A binder for this site had to cover exposed aromatic rings and prolines while also accommodating the charged arginines scattered among them. Nonpolar surfaces generally gain from being buried, whereas a buried charge needs a partner to replace the water it loses. The target was a bacterial protein containing a PadR transcription regulator N-terminal domain, and the binder was an 86-residue miniprotein.

Target sequence: MPRLTRPTALVLLALARGLRHGFDVLDATGLESGTVYPILRRLEDAGLVRSHWEPVTESRDAGRPPRRYYELTGAGAEAVREARRRHPDAVEVFAPKGAPGGTPHPA

Starting binder: SERKIRRIVRKFKRKMPYVFGKYSDDELVSVLARVLKKLGAYSIEVPEDDEEDEYGEVYVSFDKNGNGYLSIYELAEHLWRALKAQ

Computed backbone of the complex, before any changes:
Amino acid sequence: MPRLTRPTALVLLALARGLRHGFDVLDATGLESGTVYPILRRLEDAGLVRSHWEPVTESRDAGRPPRRYYELTGAGAEAVREARRRHPDAVEVFAPKGAPGGTPHPA
Amino acid sequence: SERKIRRIVRKFKRKMPYVFGKYSDDELVSVLARVLKKLGAYSIEVPEDDEEDEYGEVYVSFDKNGNGYLSIYELAEHLWRALKAQ
Repeated sequence: MPRLTRPTALVLLALARGLRHGFDVLDATGLESGTVYPILRRLEDAGLVRSHWEPVTESRDAGRPPRRYYELTGAGAEAVREARRRHPDAVEVFAPKGAPGGTPHPA
Repeated sequence: SERKIRRIVRKFKRKMPYVFGKYSDDELVSVLARVLKKLGAYSIEVPEDDEEDEYGEVYVSFDKNGNGYLSIYELAEHLWRALKAQ
């Protein structure tokens, strides 16, 4: 199992929130690509994450390269629970800012 | 190296002409070099071109041990995003 550093916890938490694409993870975590992509590779090698390519027809119709999507495995979900325990500051990065139903916060 | 970057650009144009065909080779080389620097690329491995792997393999390593990599389509998306930001 990869070391559960703060950057690794951030990537796991991003995936647990439903972010599935490398750019979304970069944007949400604020980490550099030279940090995020090696983490995703290590998580996949450890069986915590799996990936697949979007259908070619979708990328062609959008005029862009095919995207690689990542998702947590069962072992990955266990790692997310540990990440929440070890890195509460990382959990705060993904804390809800506004609840549905018109209760905006913070601002 | 520029020679490797030109090989990658030609792969992009061959595999994804609908994305990269409207750009000159020199422009794509220039932008891709910037992208690779921003990514923190340590080394680039460009395998012999082969149709057997539909998703092709250009490997951008982020450390000397070869941990972590980008596939050709992931690198292409970084390039595409950089081109759109110009």

All structures, and all judgments of whether binding rose, fell or held steady, came from computation rather than measurement.

The first variant changed binder Gly68 to Val, at a strand position that only grazed target Tyr37, Pro38 and Arg41. The replacement was predicted to be neutral. Valine rested against Tyr37 and Pro38, but that contact apparently added little, and the starting design remained the running best.

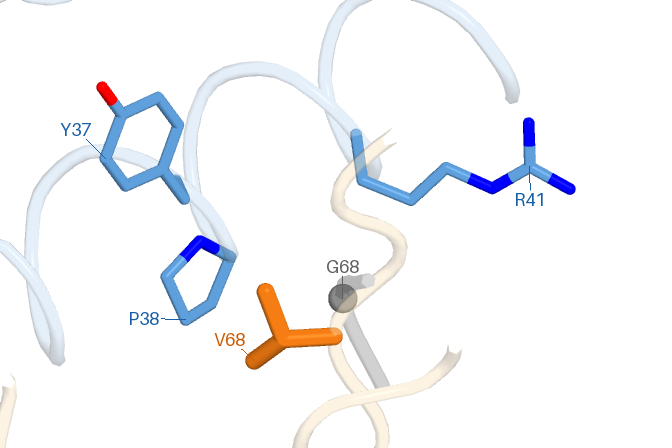
Gly68 to Val beside target Tyr37, Pro38 and Arg41, with the old side chain gray, the new one orange and target residues blue. The close-ups each come from a single predicted structure, whose polar contacts are dashed; the text follows the consensus of the predictions, so the two can differ.

Next came binder Ser30 to Glu and Ser71 to His. Ser30 had no lasting target contact, while Ser71 lay against target Trp53. Computed binding was essentially unchanged, and neither was kept. Glu30 found no partner, and His71 reached only the same tryptophan.

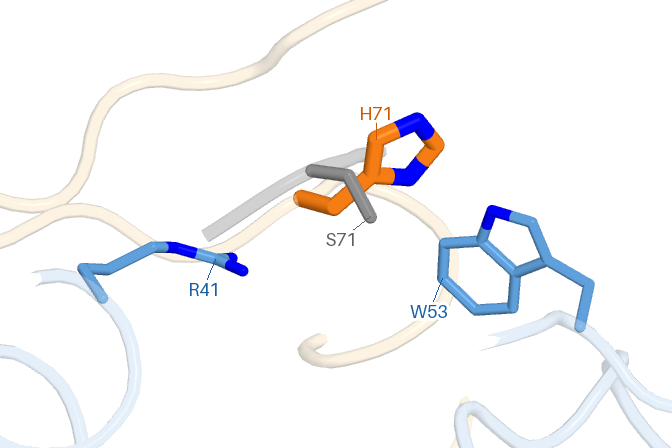
Ser71 to His near target Arg41 and Trp53.

Another variant combined binder Asp63 to Ser, Tyr69 to Phe and Glu74 to Asp. Asp63 had no steady contact, and Tyr69 hydrogen-bonded to target Arg41. Glu74 touched target Trp53, formed a salt bridge with Arg68 and hydrogen-bonded to Tyr70. This variant ranked lower, with no reliable bound model. Removing a hydroxyl and shortening an acid might both have broken polar links.

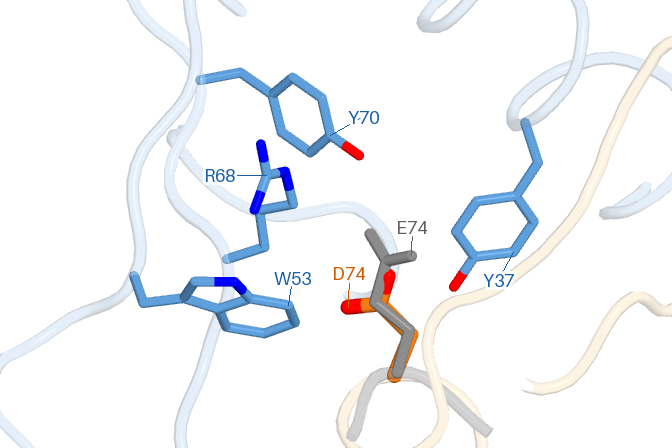
Glu74 to Asp among target Tyr37, Trp53, Arg68 and Tyr70.

In the binder's C-terminal helix, Ala76 to Phe was paired with Glu77 to Thr. Ala76 sat against target Pro65, while Glu77 engaged target His21, Phe23 and, through a salt bridge, Arg67. Computed binding went down sharply, and the binder's placement became uncertain. Crowding by phenylalanine or loss of the negative charge could have been responsible.

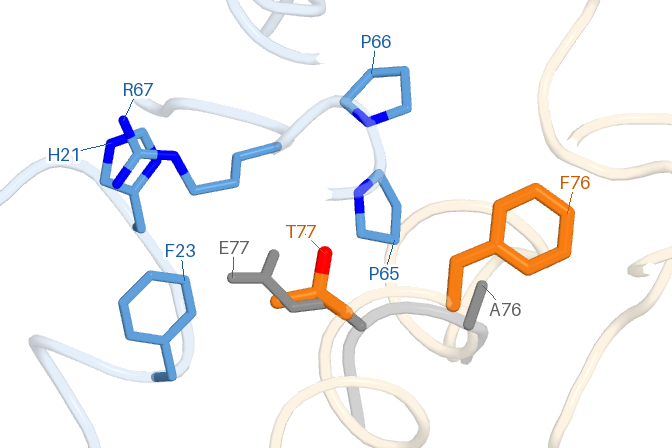
Ala76 to Phe and Glu77 to Thr near target His21, Phe23, Pro65 and Arg67.

Binder Glu77 to Pro then accompanied Arg81 to Gln, altering the partner of target Arg67 and a residue resting on target Phe23. The pair was predicted to be strongly deleterious, and no dependable complex emerged. Proline lacks both the charge and the backbone NH that a helix uses, making it a plausible suspect.

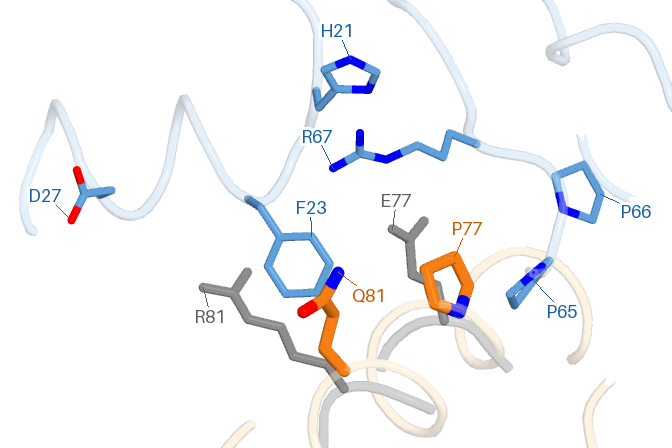
Glu77 to Pro and Arg81 to Gln near target His21, Phe23 and Arg67.

The next variant changed binder Phe62 to Trp and Ser71 to Tyr. Phe62 covered target Gly34, Tyr37 and Pro38, and Ser71 touched Trp53. It came out ahead in the prediction and became the running best. Trp62 extended to target Ser33, while Tyr71 spanned Arg41, Trp53 and Arg68. Binder Glu74 also gained contact with target Tyr37 and a salt bridge with Arg41. The larger rings probably filled the interface more fully.

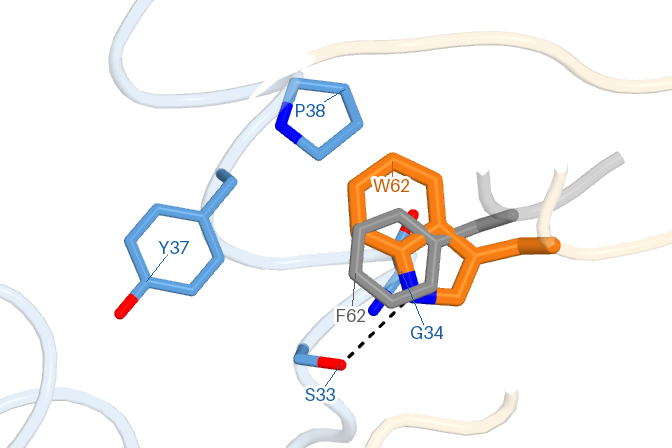
Phe62 to Trp beside target Ser33, Gly34, Tyr37 and Pro38, with the old binder overlaid on the new pose.

Binder Tyr71 to Ser followed, removing the ring that lay against target Arg41, Trp53 and Arg68. This reversal was predicted to impair binding, so tyrosine stayed. Serine touched only Trp53, and binder Glu74 lost its bridge to Arg41. Tyr71 thus mattered individually, perhaps by covering the arginines and supporting that ion pair.

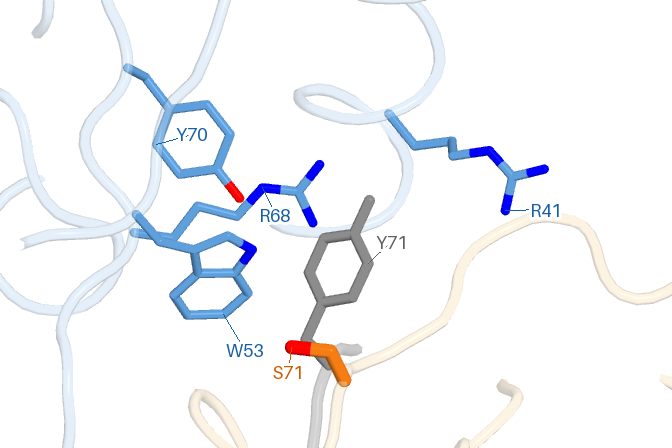
Tyr71 to Ser near target Arg41, Trp53, Arg68 and Tyr70.

Binder Leu39 to Val, Leu70 to Pro and Trp80 to Val were tried together. The Leu39 backbone hydrogen-bonded to target Ser33, Leu70 touched Tyr37, and Trp80 covered Arg64 and Pro65. The variant ranked far lower and could not be placed convincingly. Proline may have disrupted the strand, and valine could hardly have covered as much as tryptophan.

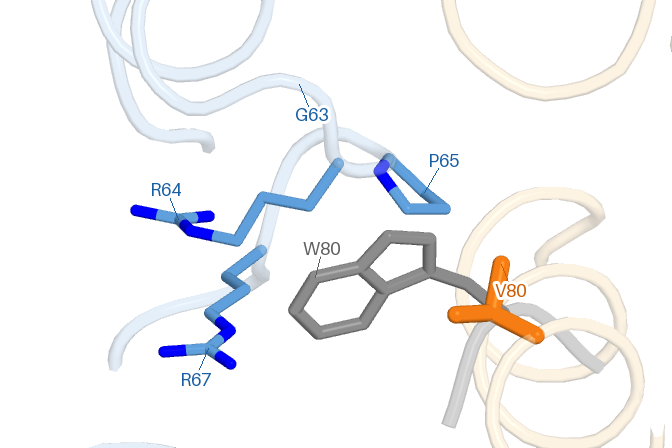
Trp80 to Val near target Gly63, Arg64, Pro65 and Arg67.

The following variant made binder Tyr18 to Leu, Phe20 to His and Arg81 to Asn. These residues had rested on target Arg60, Pro65 and Phe23, respectively, with Arg81 also near the like-charged Arg67. Computed binding fell steeply, leaving no trustworthy model. Lost packing may have outweighed any relief of repulsion.

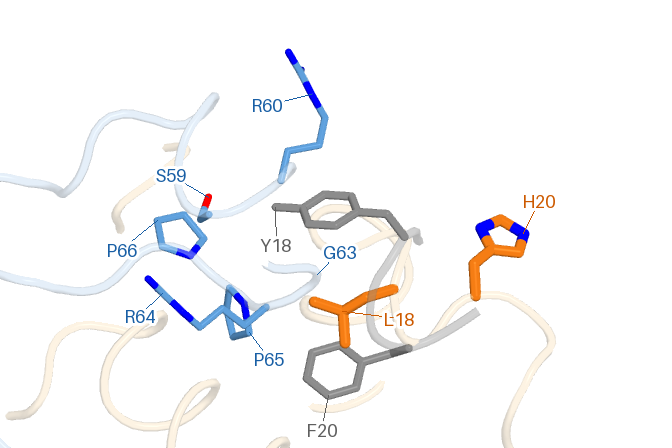
Tyr18 to Leu and Phe20 to His near target Arg60, Arg64 and Pro65.

Binder Tyr69 to Trp altered a strand residue lying against target Arg41. It was predicted to improve binding greatly and became the running best. Trp69 kept that contact and added a backbone hydrogen bond to Arg41. Elsewhere, binder Lys64 formed a salt bridge with target Glu32, and binder Asn65 met target Gly34. The broad indole likely suited arginine, and it may also have settled the neighboring binder loop.

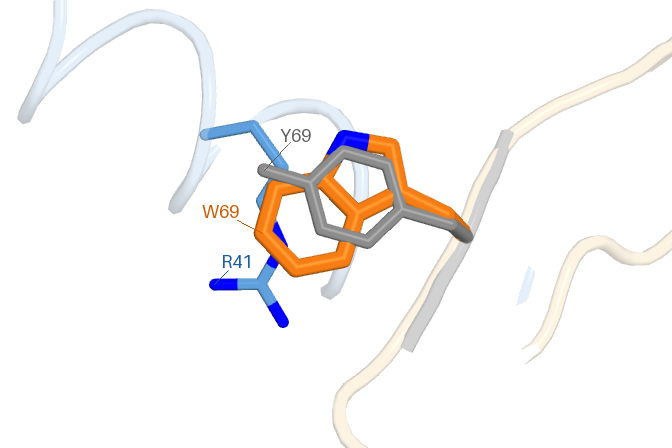
Tyr69 to Trp beside target Arg41.

Binder His78 to Phe came with Trp80 to Tyr. His78 touched target Phe23 and hydrogen-bonded to Tyr37, while Trp80 covered Arg64 and Pro65 and bonded to the Gly63 backbone. The pair came out far behind in the prediction. Phe78 touched target Phe23, Leu26, Ser33 and Tyr37, and Tyr80 kept its packing, but neither retained its hydrogen bond. Binder Leu39 and Trp62 also lost theirs to target Ser33. Extra nonpolar contact seemingly could not compensate.

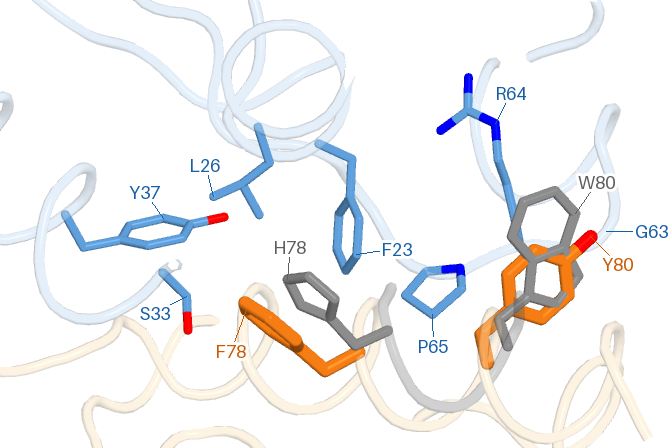
His78 to Phe and Trp80 to Tyr near target Phe23, Tyr37, Gly63 and Pro65.

Binder Leu39 to Gln changed the helical residue whose backbone bonded to target Ser33. Computed binding dropped heavily. Gln39 touched and hydrogen-bonded to Ser33, while binder Trp62 lost its bond to that serine. The two may have competed, though this exchange did not readily explain so large a fall.

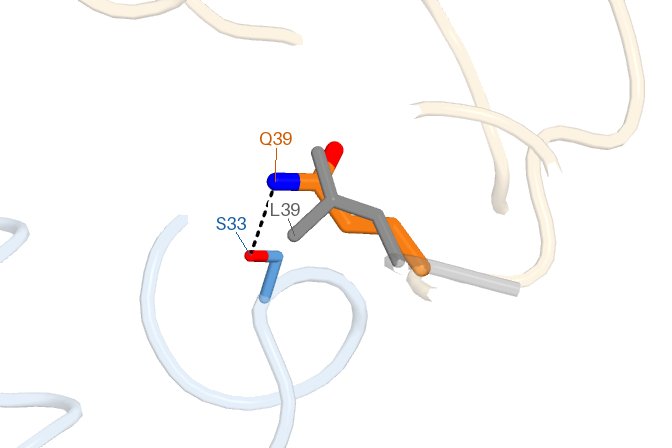
Leu39 to Gln beside target Ser33.

Binder Tyr55 to Phe, Tyr71 to Glu and Tyr73 to Leu all involved residues on target Trp53. Tyr71 also touched target Arg41 and Arg68, and Tyr73 touched Pro66. The combination ranked much lower. Phe55 lost steady contact, Leu73 kept its partners, and Glu71 bonded to Trp53 and paired with Arg68. However, the binder's Lys64 and Glu74 lost their bridges to target Glu32 and Arg41. The new ion pair was apparently a poor trade for these and the aromatic cover.

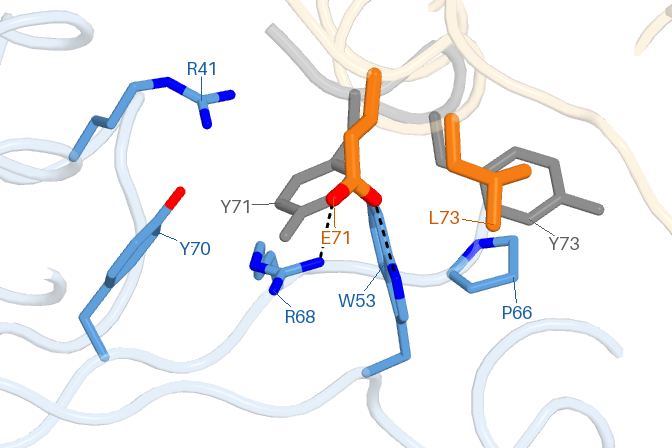
Tyr71 to Glu and Tyr73 to Leu near target Arg41, Trp53, Pro66 and Arg68.

Next were binder Trp62 to Phe and Tyr71 to Phe. Trp62 bonded to target Ser33 and covered Gly34 and Pro38, while Tyr71 spanned Arg41, Trp53 and Arg68. These replacements were predicted to impair binding severely. Both phenylalanines retained the packing, but the Ser33 bond disappeared, as did the target contacts of binder Lys64 and Asn65. The indole NH, the hydroxyl or both may have mattered.

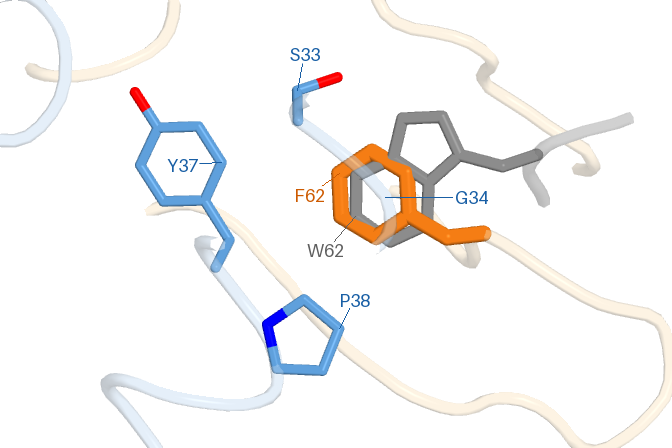
Trp62 to Phe near target Ser33, Gly34, Tyr37 and Pro38.

Binder Lys64 to Glu reversed the charge paired with target Glu32. It proved strongly deleterious in the prediction. Glu64 had no stable partner, and binder Asn65 left target Gly34. Repulsion between the acids probably displaced this binder loop.

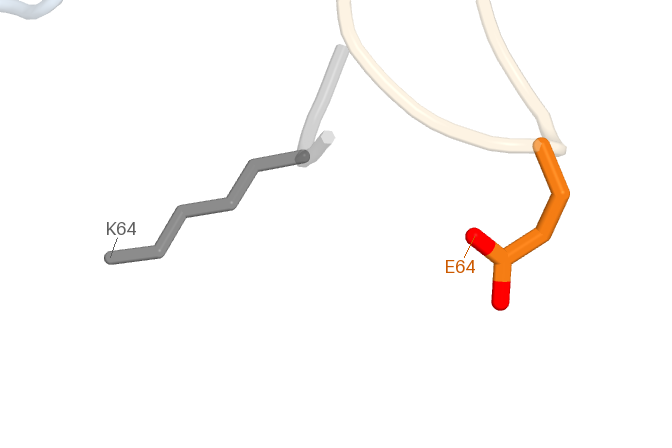
Lys64 to Glu, with the old binder overlaid on the new pose and no target residue near enough to draw.

Binder His78 to Phe was then tried alone, at the position touching target Phe23 and bonding to Tyr37. The variant ranked far lower. Phe78 touched Phe23, Ser33 and Tyr37 without a hydrogen bond, and binder Leu39, Trp62 and Lys64 lost their polar links to target Ser33 and Glu32. This replacement therefore sufficed for a large predicted loss, suggesting that the position needed a compact, polar ring.

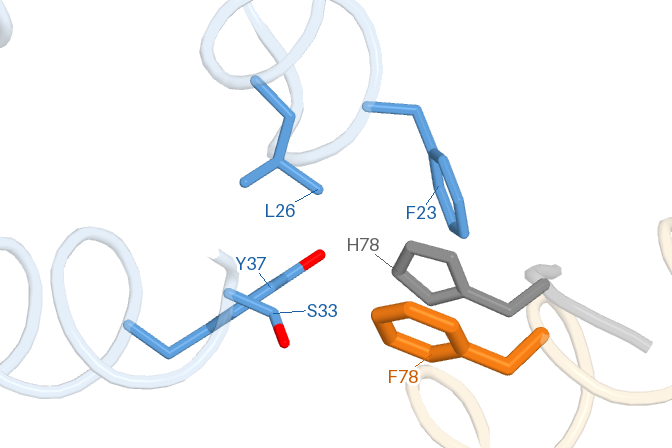
His78 to Phe among target Phe23, Leu26, Ser33 and Tyr37.

Another variant joined binder Ile8 to Leu, Leu39 to Gln and Tyr42 to Glu. Of the old residues, only Leu39 steadily contacted the target, through its backbone bond to Ser33. Computed binding went up, making this the running best. Gln39 again bonded to Ser33 while binder Trp62 lost its bond, and Leu8 and Glu42 made no lasting target contact. Since Gln39 alone had fared badly, its companions may have acted within the binder's fold, but the contacts left the gain unexplained.

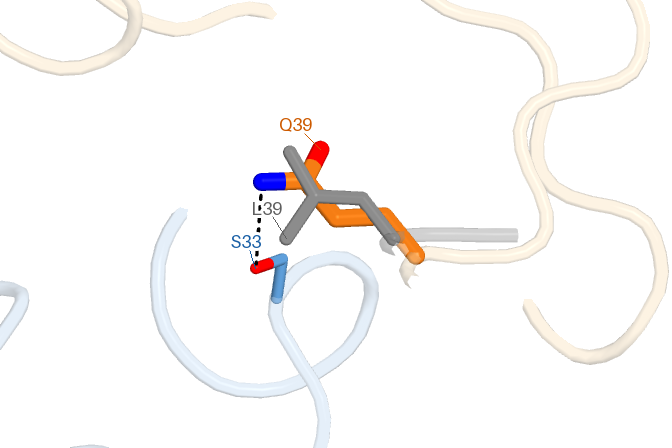
Leu39 to Gln next to target Ser33.

That variant was the best overall, ranking far above the start with a confidently modelled interface. It carried Ile8 to Leu, Leu39 to Gln, Tyr42 to Glu, Phe62 to Trp, Tyr69 to Trp and Ser71 to Tyr.

Final binder: SERKIRRLVRKFKRKMPYVFGKYSDDELVSVLARVLKKQGAESIEVPEDDEEDEYGEVYVSWDKNGNGWLYIYELAEHLWRALKAQ

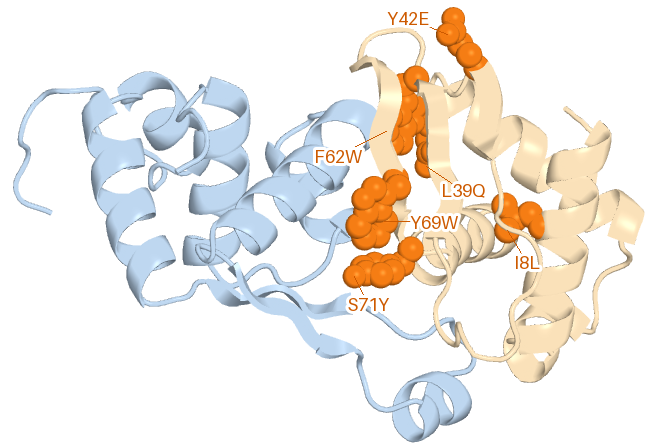
The final complex, with the target pale blue, the binder pale orange and side chains differing from the start as orange spheres.

The predictions favored large aromatics on the binder's strands: Trp69 against target Arg41, Tyr71 across Arg41, Trp53 and Arg68, and, less certainly, Trp62 over Ser33, Gly34 and Pro38. They also favored specific polar partners, namely binder Lys64 for target Glu32 and binder His78 for target Tyr37. Evidence from combined replacements supported keeping binder Glu74 and Glu77 opposite target Arg41 and Arg67, and binder Phe20, Ala76 and Trp80 around target Pro65. Binder Gln39 was favored only alongside Leu8 and Glu42. The changes to avoid, by these predictions, were reversing the charge at binder position 64, shrinking Tyr71, trading the hydrogen bond of His78 for nonpolar bulk and, probably, placing proline in the binder's contacting helix or strand.